Substitutions in a minibinder against a radical SAM core domain-containing protein

Target sequence: MAQSIRIKNILNKTKRRDPWFLDDYTINPYSGCSFRCLYCYVKGSKYGLNVEDKLSIKENAVEILDKQLSNLAKKNRHGIIVLSSATDPYLQLEKERGLTRELLKIILKYKFPVHILTKSDLILRDLDLLSEIEKTQFFQ

Starting binder sequence: MELSLALPGGRGPAKLRIEDDDGEVVKLRYRNNPEELREFIRKLEELLERYRRKLARAESDDAREMARTRVRFLERFIEFLREILRRQ

All structures here, and every gain, loss or lack of change in binding, are computed rather than measured.

The first mutant combines R11T and R72E, and predicted binding is reduced. Binder Arg11 hydrogen-bonds to the backbone of target His78 and lies against Pro113, whereas the shorter threonine meets Phe138 instead. Binder Glu72 loses the arginine's salt bridge to target Asp121 and brings a like charge. Either change could be responsible.

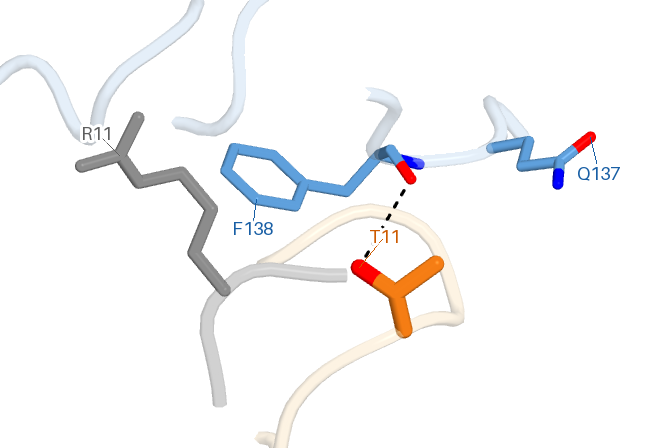
R11T near target Gln137 and Phe138, with the old binder overlaid on the new pose; close-ups show old side chains in gray, new ones in orange and target residues in blue. Each close-up shows one of several predicted models, with close polar atoms joined by dashes; the text goes by what most predictions agree on, which may be fewer bonds.

L7Q with N32S is predicted to diminish binding sharply. Leu7, on the binder's first strand, pairs its backbone with target Val114 and rests against Val114 and Glu134. Glutamine keeps the pairing but turns to target Leu130, hydrogen-bonding to its backbone. A polar amide probably suits this largely hydrophobic site poorly. Binder Asn32 only grazes target Phe138, and serine makes no lasting contact.

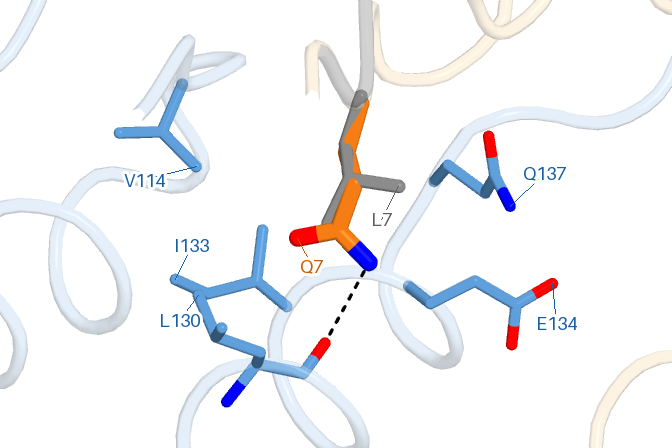
L7Q among target Val114, Leu130, Ile133 and Glu134.

With M1W and L7W, predicted binding is essentially unchanged, and neither is kept. Binder Trp7 retains the backbone pairing and spreads across target Leu130, Gln137 and Phe138, while Trp1 leans on target Lys119, which methionine only brushed. A large nonpolar group seems tolerable at position 7 in this pose.

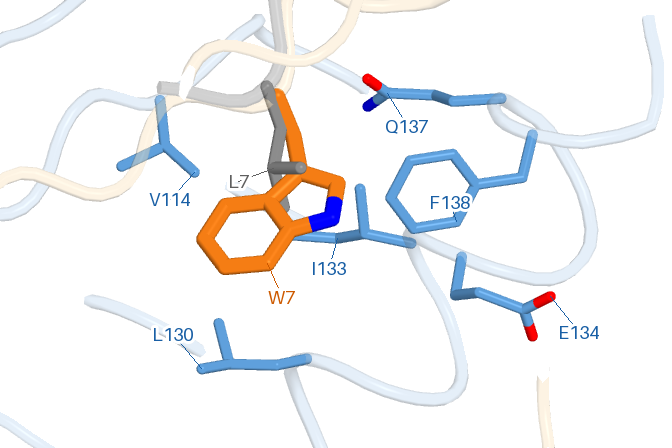
L7W with target Val114, Leu130, Gln137 and Phe138.

Pairing L3I with L5A reduces predicted binding. Binder positions 3 and 5 keep their backbone hydrogen bonds to target Thr118 and Ile116, respectively. However, Ile3 sits against Thr118 in place of the leucine's hydrophobic partner, Ile123, and alanine removes most of the side chain at position 5. Backbone pairing may need nonpolar bulk alongside it.

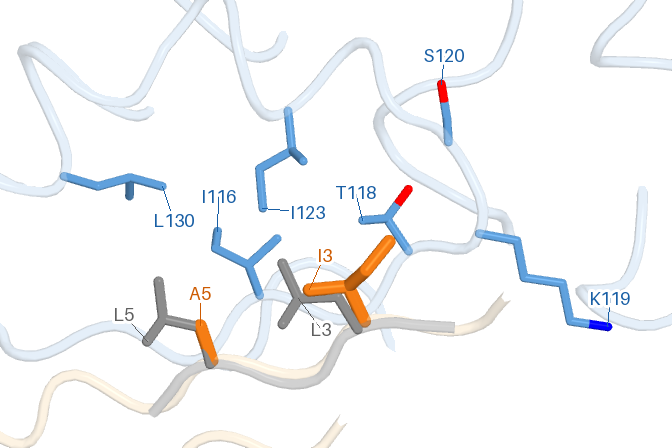
L3I and L5A near target Ile116, Thr118 and Ile123.

The L7V and K27N mutant is also predicted to bind less well. Binder Val7 touches target Ile133 and Glu134 but loses the leucine's side-chain contact with Val114. On the binder's third strand, Asn27 lies against target Trp20 as lysine did. Both replacements are shorter and may cover their nonpolar partners less fully.

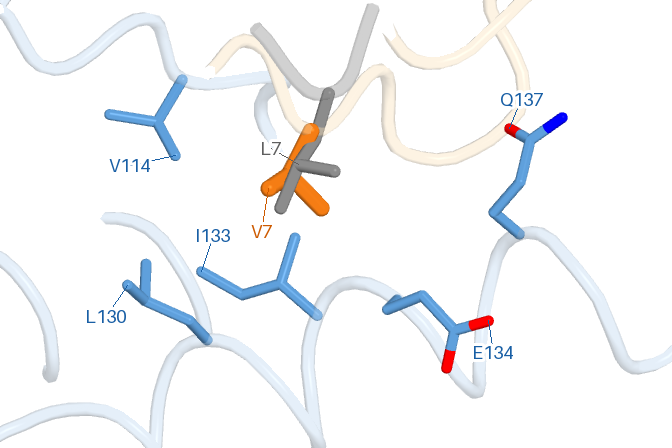
L7V beside target Val114, Ile133 and Glu134.

For L5K with K27M, predicted binding is greatly reduced. No reliable bound arrangement emerges, so the new contacts cannot be read. Binder Leu5 pairs with target Ile116 in the middle of the strand, where a charge could be costly to bury. The change at binder position 27, next to target Trp20, may also contribute.

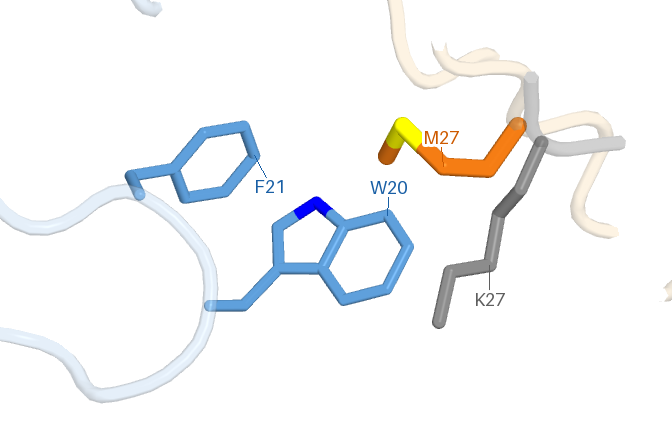
K27M near target Trp20 and Phe21, with the mutant overlaid on the earlier pose.

L3I together with F73Y is predicted to diminish binding strongly. Phe73, on the binder's second helix, rests on target Asp121 and Leu124. Tyrosine hydrogen-bonds to the backbone of target Ser120 and gives up Leu124, while binder Ile3 again loses target Ile123. The new polar bond apparently does not repay the lost hydrophobic contacts.

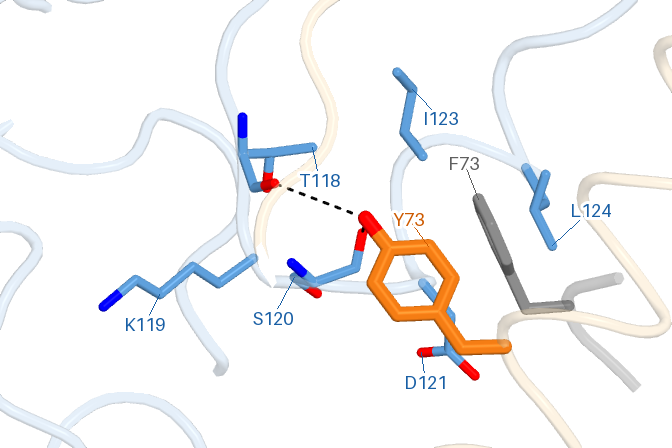
F73Y among target Ser120, Asp121 and Leu124.

Next come P8M and L28V, and predicted binding is improved. Binder Pro8 only skims target Pro113, whereas methionine reaches the hydrophobic Ile80. Replacing proline also restores a backbone NH, which may favor a regular strand. Binder Val28 gains just a faint contact with target Trp20, and Leu7 loses its side-chain contact with target Val114. Met8 is the likelier source of the gain, though it is not tested alone. This mutant becomes the working design.

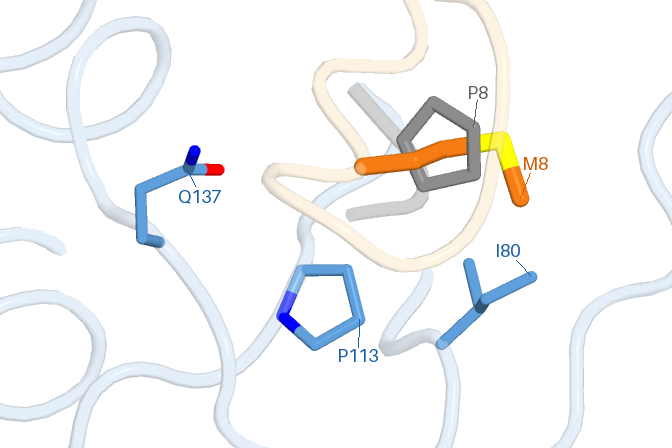
P8M with target Ile80, Pro113 and Gln137.

Adding L5D and F73Y reduces predicted binding severely. The complex has no dependable pose to inspect. As with lysine, a charge at binder position 5 plausibly disturbs the pairing with target Ile116, but Tyr73 has also appeared in a much weaker prediction, so the blame cannot be divided.

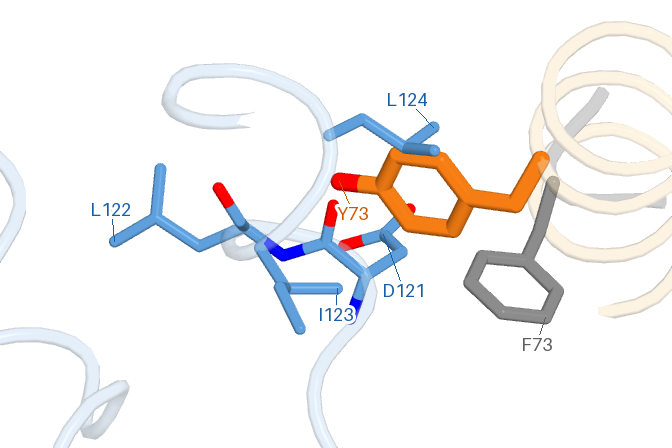
F73Y near target Asp121, Ile123 and Leu124, with the mutant overlaid on the earlier pose.

G9I with F80W is predicted to boost binding. Binder Gly9 hardly meets the target, but isoleucine pairs with the backbone of target Val114 and nestles among Val114, Leu130, Ile133 and Glu134. The strand slides by two residues, so binder Leu5 now pairs with target Thr118 and touches Ile123, and Leu7 pairs with Ile116. On the binder's helix, Trp80 keeps the phenylalanine's contacts with target Leu127 and Leu130 and adds a hydrogen bond to Ser131, which its indole NH makes possible. Both substitutions enter the working design.

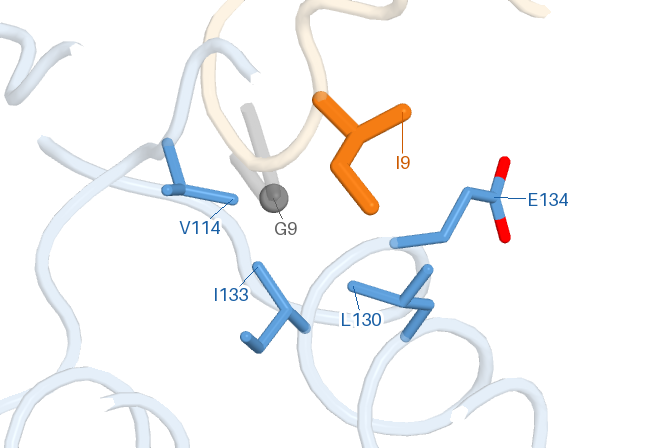
G9I among target Val114, Leu130, Ile133 and Glu134, with the old binder overlaid on the new pose.

I9G plus R29E leaves predicted binding about unchanged. Without the isoleucine's hydrophobic contacts the strand slides back, and binder Leu3 again pairs with target Thr118. Binder Glu29 only brushes target Trp20, against which arginine lay. The strand seems to have two workable alignments, hinting that Trp80 supplied part of the preceding gain. The working design keeps Ile9 and Arg29.

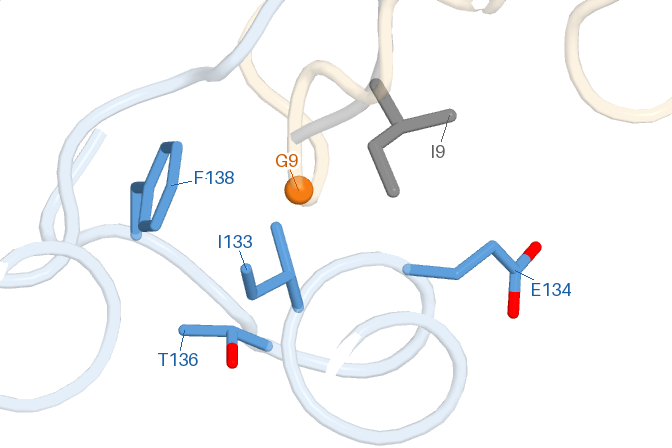
I9G near target Ile133, Glu134, Thr136 and Phe138, with the old binder overlaid on the new pose.

When A6Q accompanies I9G, predicted binding again holds level, and the mutant is set aside. The strand returns to its earlier alignment once more. Binder Ala6 simply touches target Phe21, while glutamine also reaches Ile80 and His115 and hydrogen-bonds to Asp23 and the Phe21 backbone. These additions may offset the loss of Ile9, although the previous mutant held level without them.

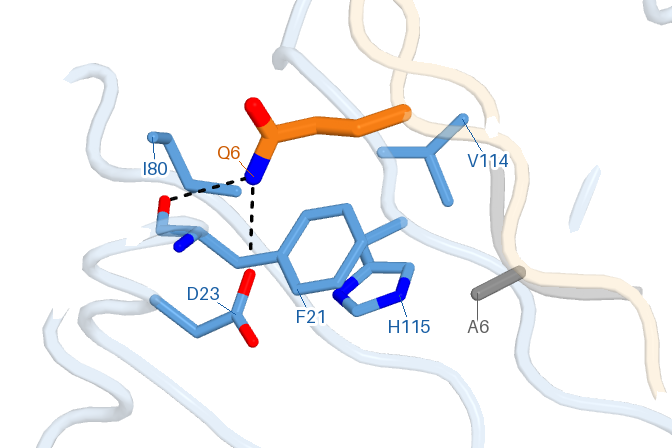
A6Q with target Phe21, Asp23, Ile80 and His115, with the old binder overlaid on the new pose.

L7Q and M8Q together are predicted to diminish binding markedly. Binder Gln7 loses the backbone pairing with target Ile116. Binder Met8 covers target Phe21, Ile80 and His115, but glutamine packs only against Ile80 while hydrogen-bonding to the Phe21 backbone. Binder Arg11 also lets go of target His78, and a new salt bridge from Arg31 to target Glu134 does not rescue the mutant. The middle of the strand appears to need nonpolar side chains.

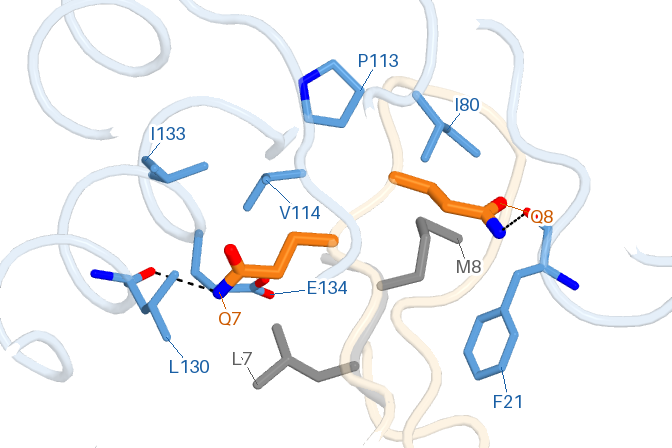
M8Q and L7Q near target Phe21, Ile80, Val114 and Leu130, with the old binder overlaid on the new pose.

With L7F and K15W, predicted binding is much reduced. Binder Phe7 keeps the backbone pairing and adds contacts with target Ile116, Ile123 and Leu130. Binder Lys15 hydrogen-bonds to the backbone of target Trp20, a link that tryptophan loses as it settles on Phe21 and His115. Binder Met8 and Ile9 also lose contact with target Phe21 and the Val114 side chain, respectively. The rings may crowd their neighbors, since position 7 now occupies a different site from the one that accepted tryptophan.

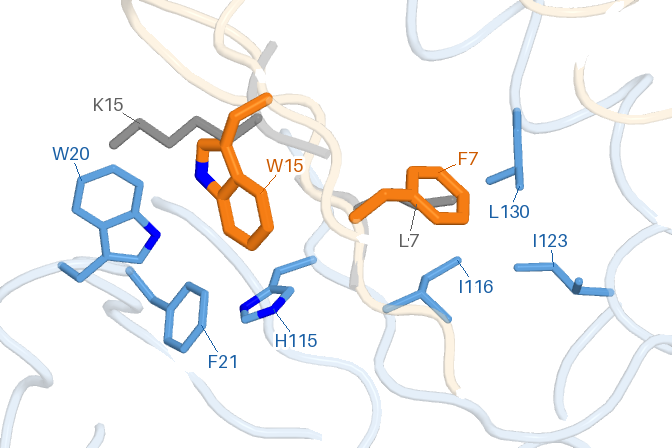
L7F and K15W among target Trp20, Phe21, His115, Ile116, Ile123 and Leu130.

The combination of L16F and T69R has no clear effect on predicted binding and is not retained. Binder position 16 stays at the fringe of target Trp20. Binder Arg69 forms a salt bridge with target Asp121, which threonine scarcely reached, but Arg72 already serves that charge, so another partner may add little. Binder Tyr30 meanwhile loses its hydrogen bond to target Glu134.

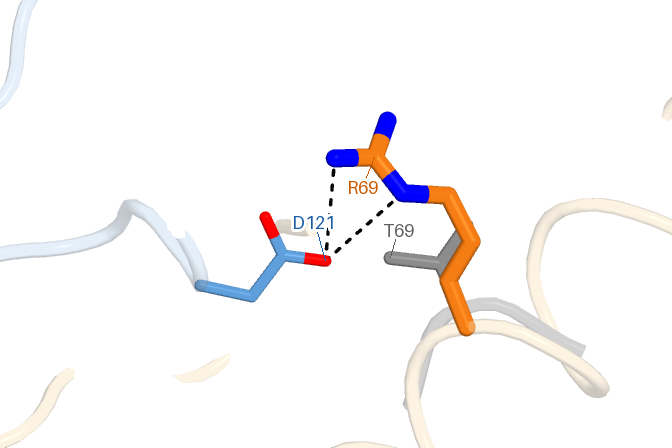
T69R beside target Asp121.

I9M with R29M is predicted to diminish binding. Binder Met9 leaves the isoleucine's site, losing the pairing with target Val114 and only skimming Pro113, Gln137 and Phe139. Binder Met29 has little contact with target Trp20, and Arg11 loses its bond to target His78. Since glycine at position 9 and glutamate at 29 were tolerated, losing the old side chains does not fully explain the decline.

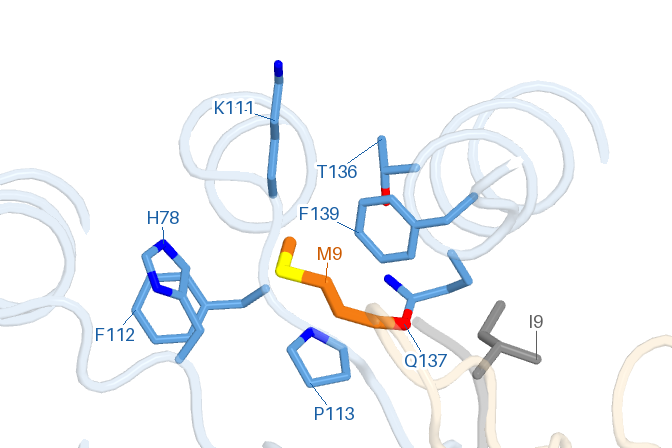
I9M near target Pro113, Gln137 and Phe139, with the old binder overlaid on the new pose.

For L7G and L16M, predicted binding is heavily reduced. The strand slips back, with binder Gly7 pairing with target Val114 instead of Ile116, and Met8 loses target Phe21. Binder Met16 remains peripheral, near target Trp20 and Phe21. Glycine is the likelier cause, as it removes a hydrophobic side chain and makes the center of the strand more flexible.

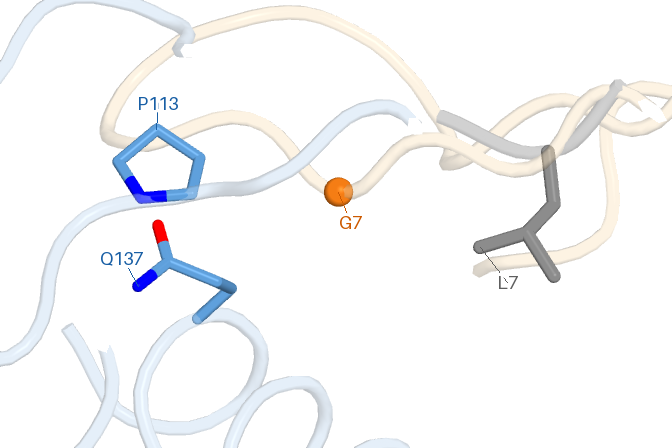
L7G near target Pro113 and Gln137, with the old binder overlaid on the new pose.

With E2D and R72N, predicted binding is effectively unchanged, so the working design stands. Either acid at binder position 2 only grazes target Lys119. Binder Asn72 gives up the salt bridge to target Asp121, while Arg11 gains one with target Asp24. The Arg72 bridge appears dispensable here, so the first mutant's decline may owe more to losing Arg11 or introducing a negative charge.

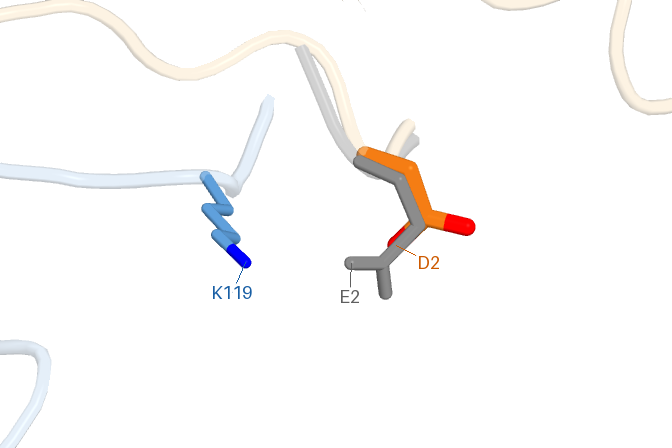
E2D beside target Lys119.

The best design overall carries P8M, G9I, L28V and F80W. Its interface is modelled with confidence, and its predicted binding is greatly improved over the start.

Final binder sequence: MELSLALMIGRGPAKLRIEDDDGEVVKVRYRNNPEELREFIRKLEELLERYRRKLARAESDDAREMARTRVRFLERFIEWLREILRRQ

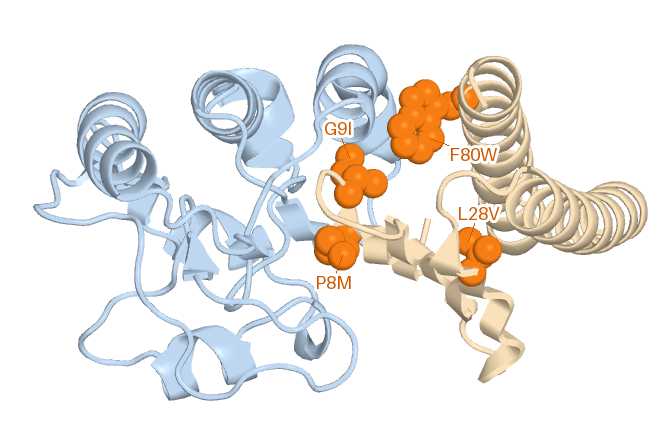
The final complex, with the target in pale blue, the binder in pale orange and side chains that differ from the start as orange spheres.

The predictions favor a binder strand that pairs with target Thr118, Ile116 and Val114, here through Leu5, Leu7 and Ile9. Positions 5 and 7 do best with leucine, and position 8 with a long nonpolar side chain covering target Phe21, Ile80 and His115. Isoleucine at 9 fills the site by target Leu130 and Ile133, although glycine is tolerated when the strand realigns.

On the binder's helix, the models favor phenylalanine at 73 against target Leu124, and tryptophan at 80 covering Leu127 and Leu130 while bonding to Ser131. Binder Arg11 and Lys15, which reach the backbones of target His78 and Trp20, seem worth keeping, whereas salt bridges to Asp121 appear to matter less. Because substitutions were made in pairs, these assignments remain inferences. The predictions argue against a charge at binder position 5, glutamine or glycine at 7, tyrosine at 73, and aromatic rings added at 7 and 15 together.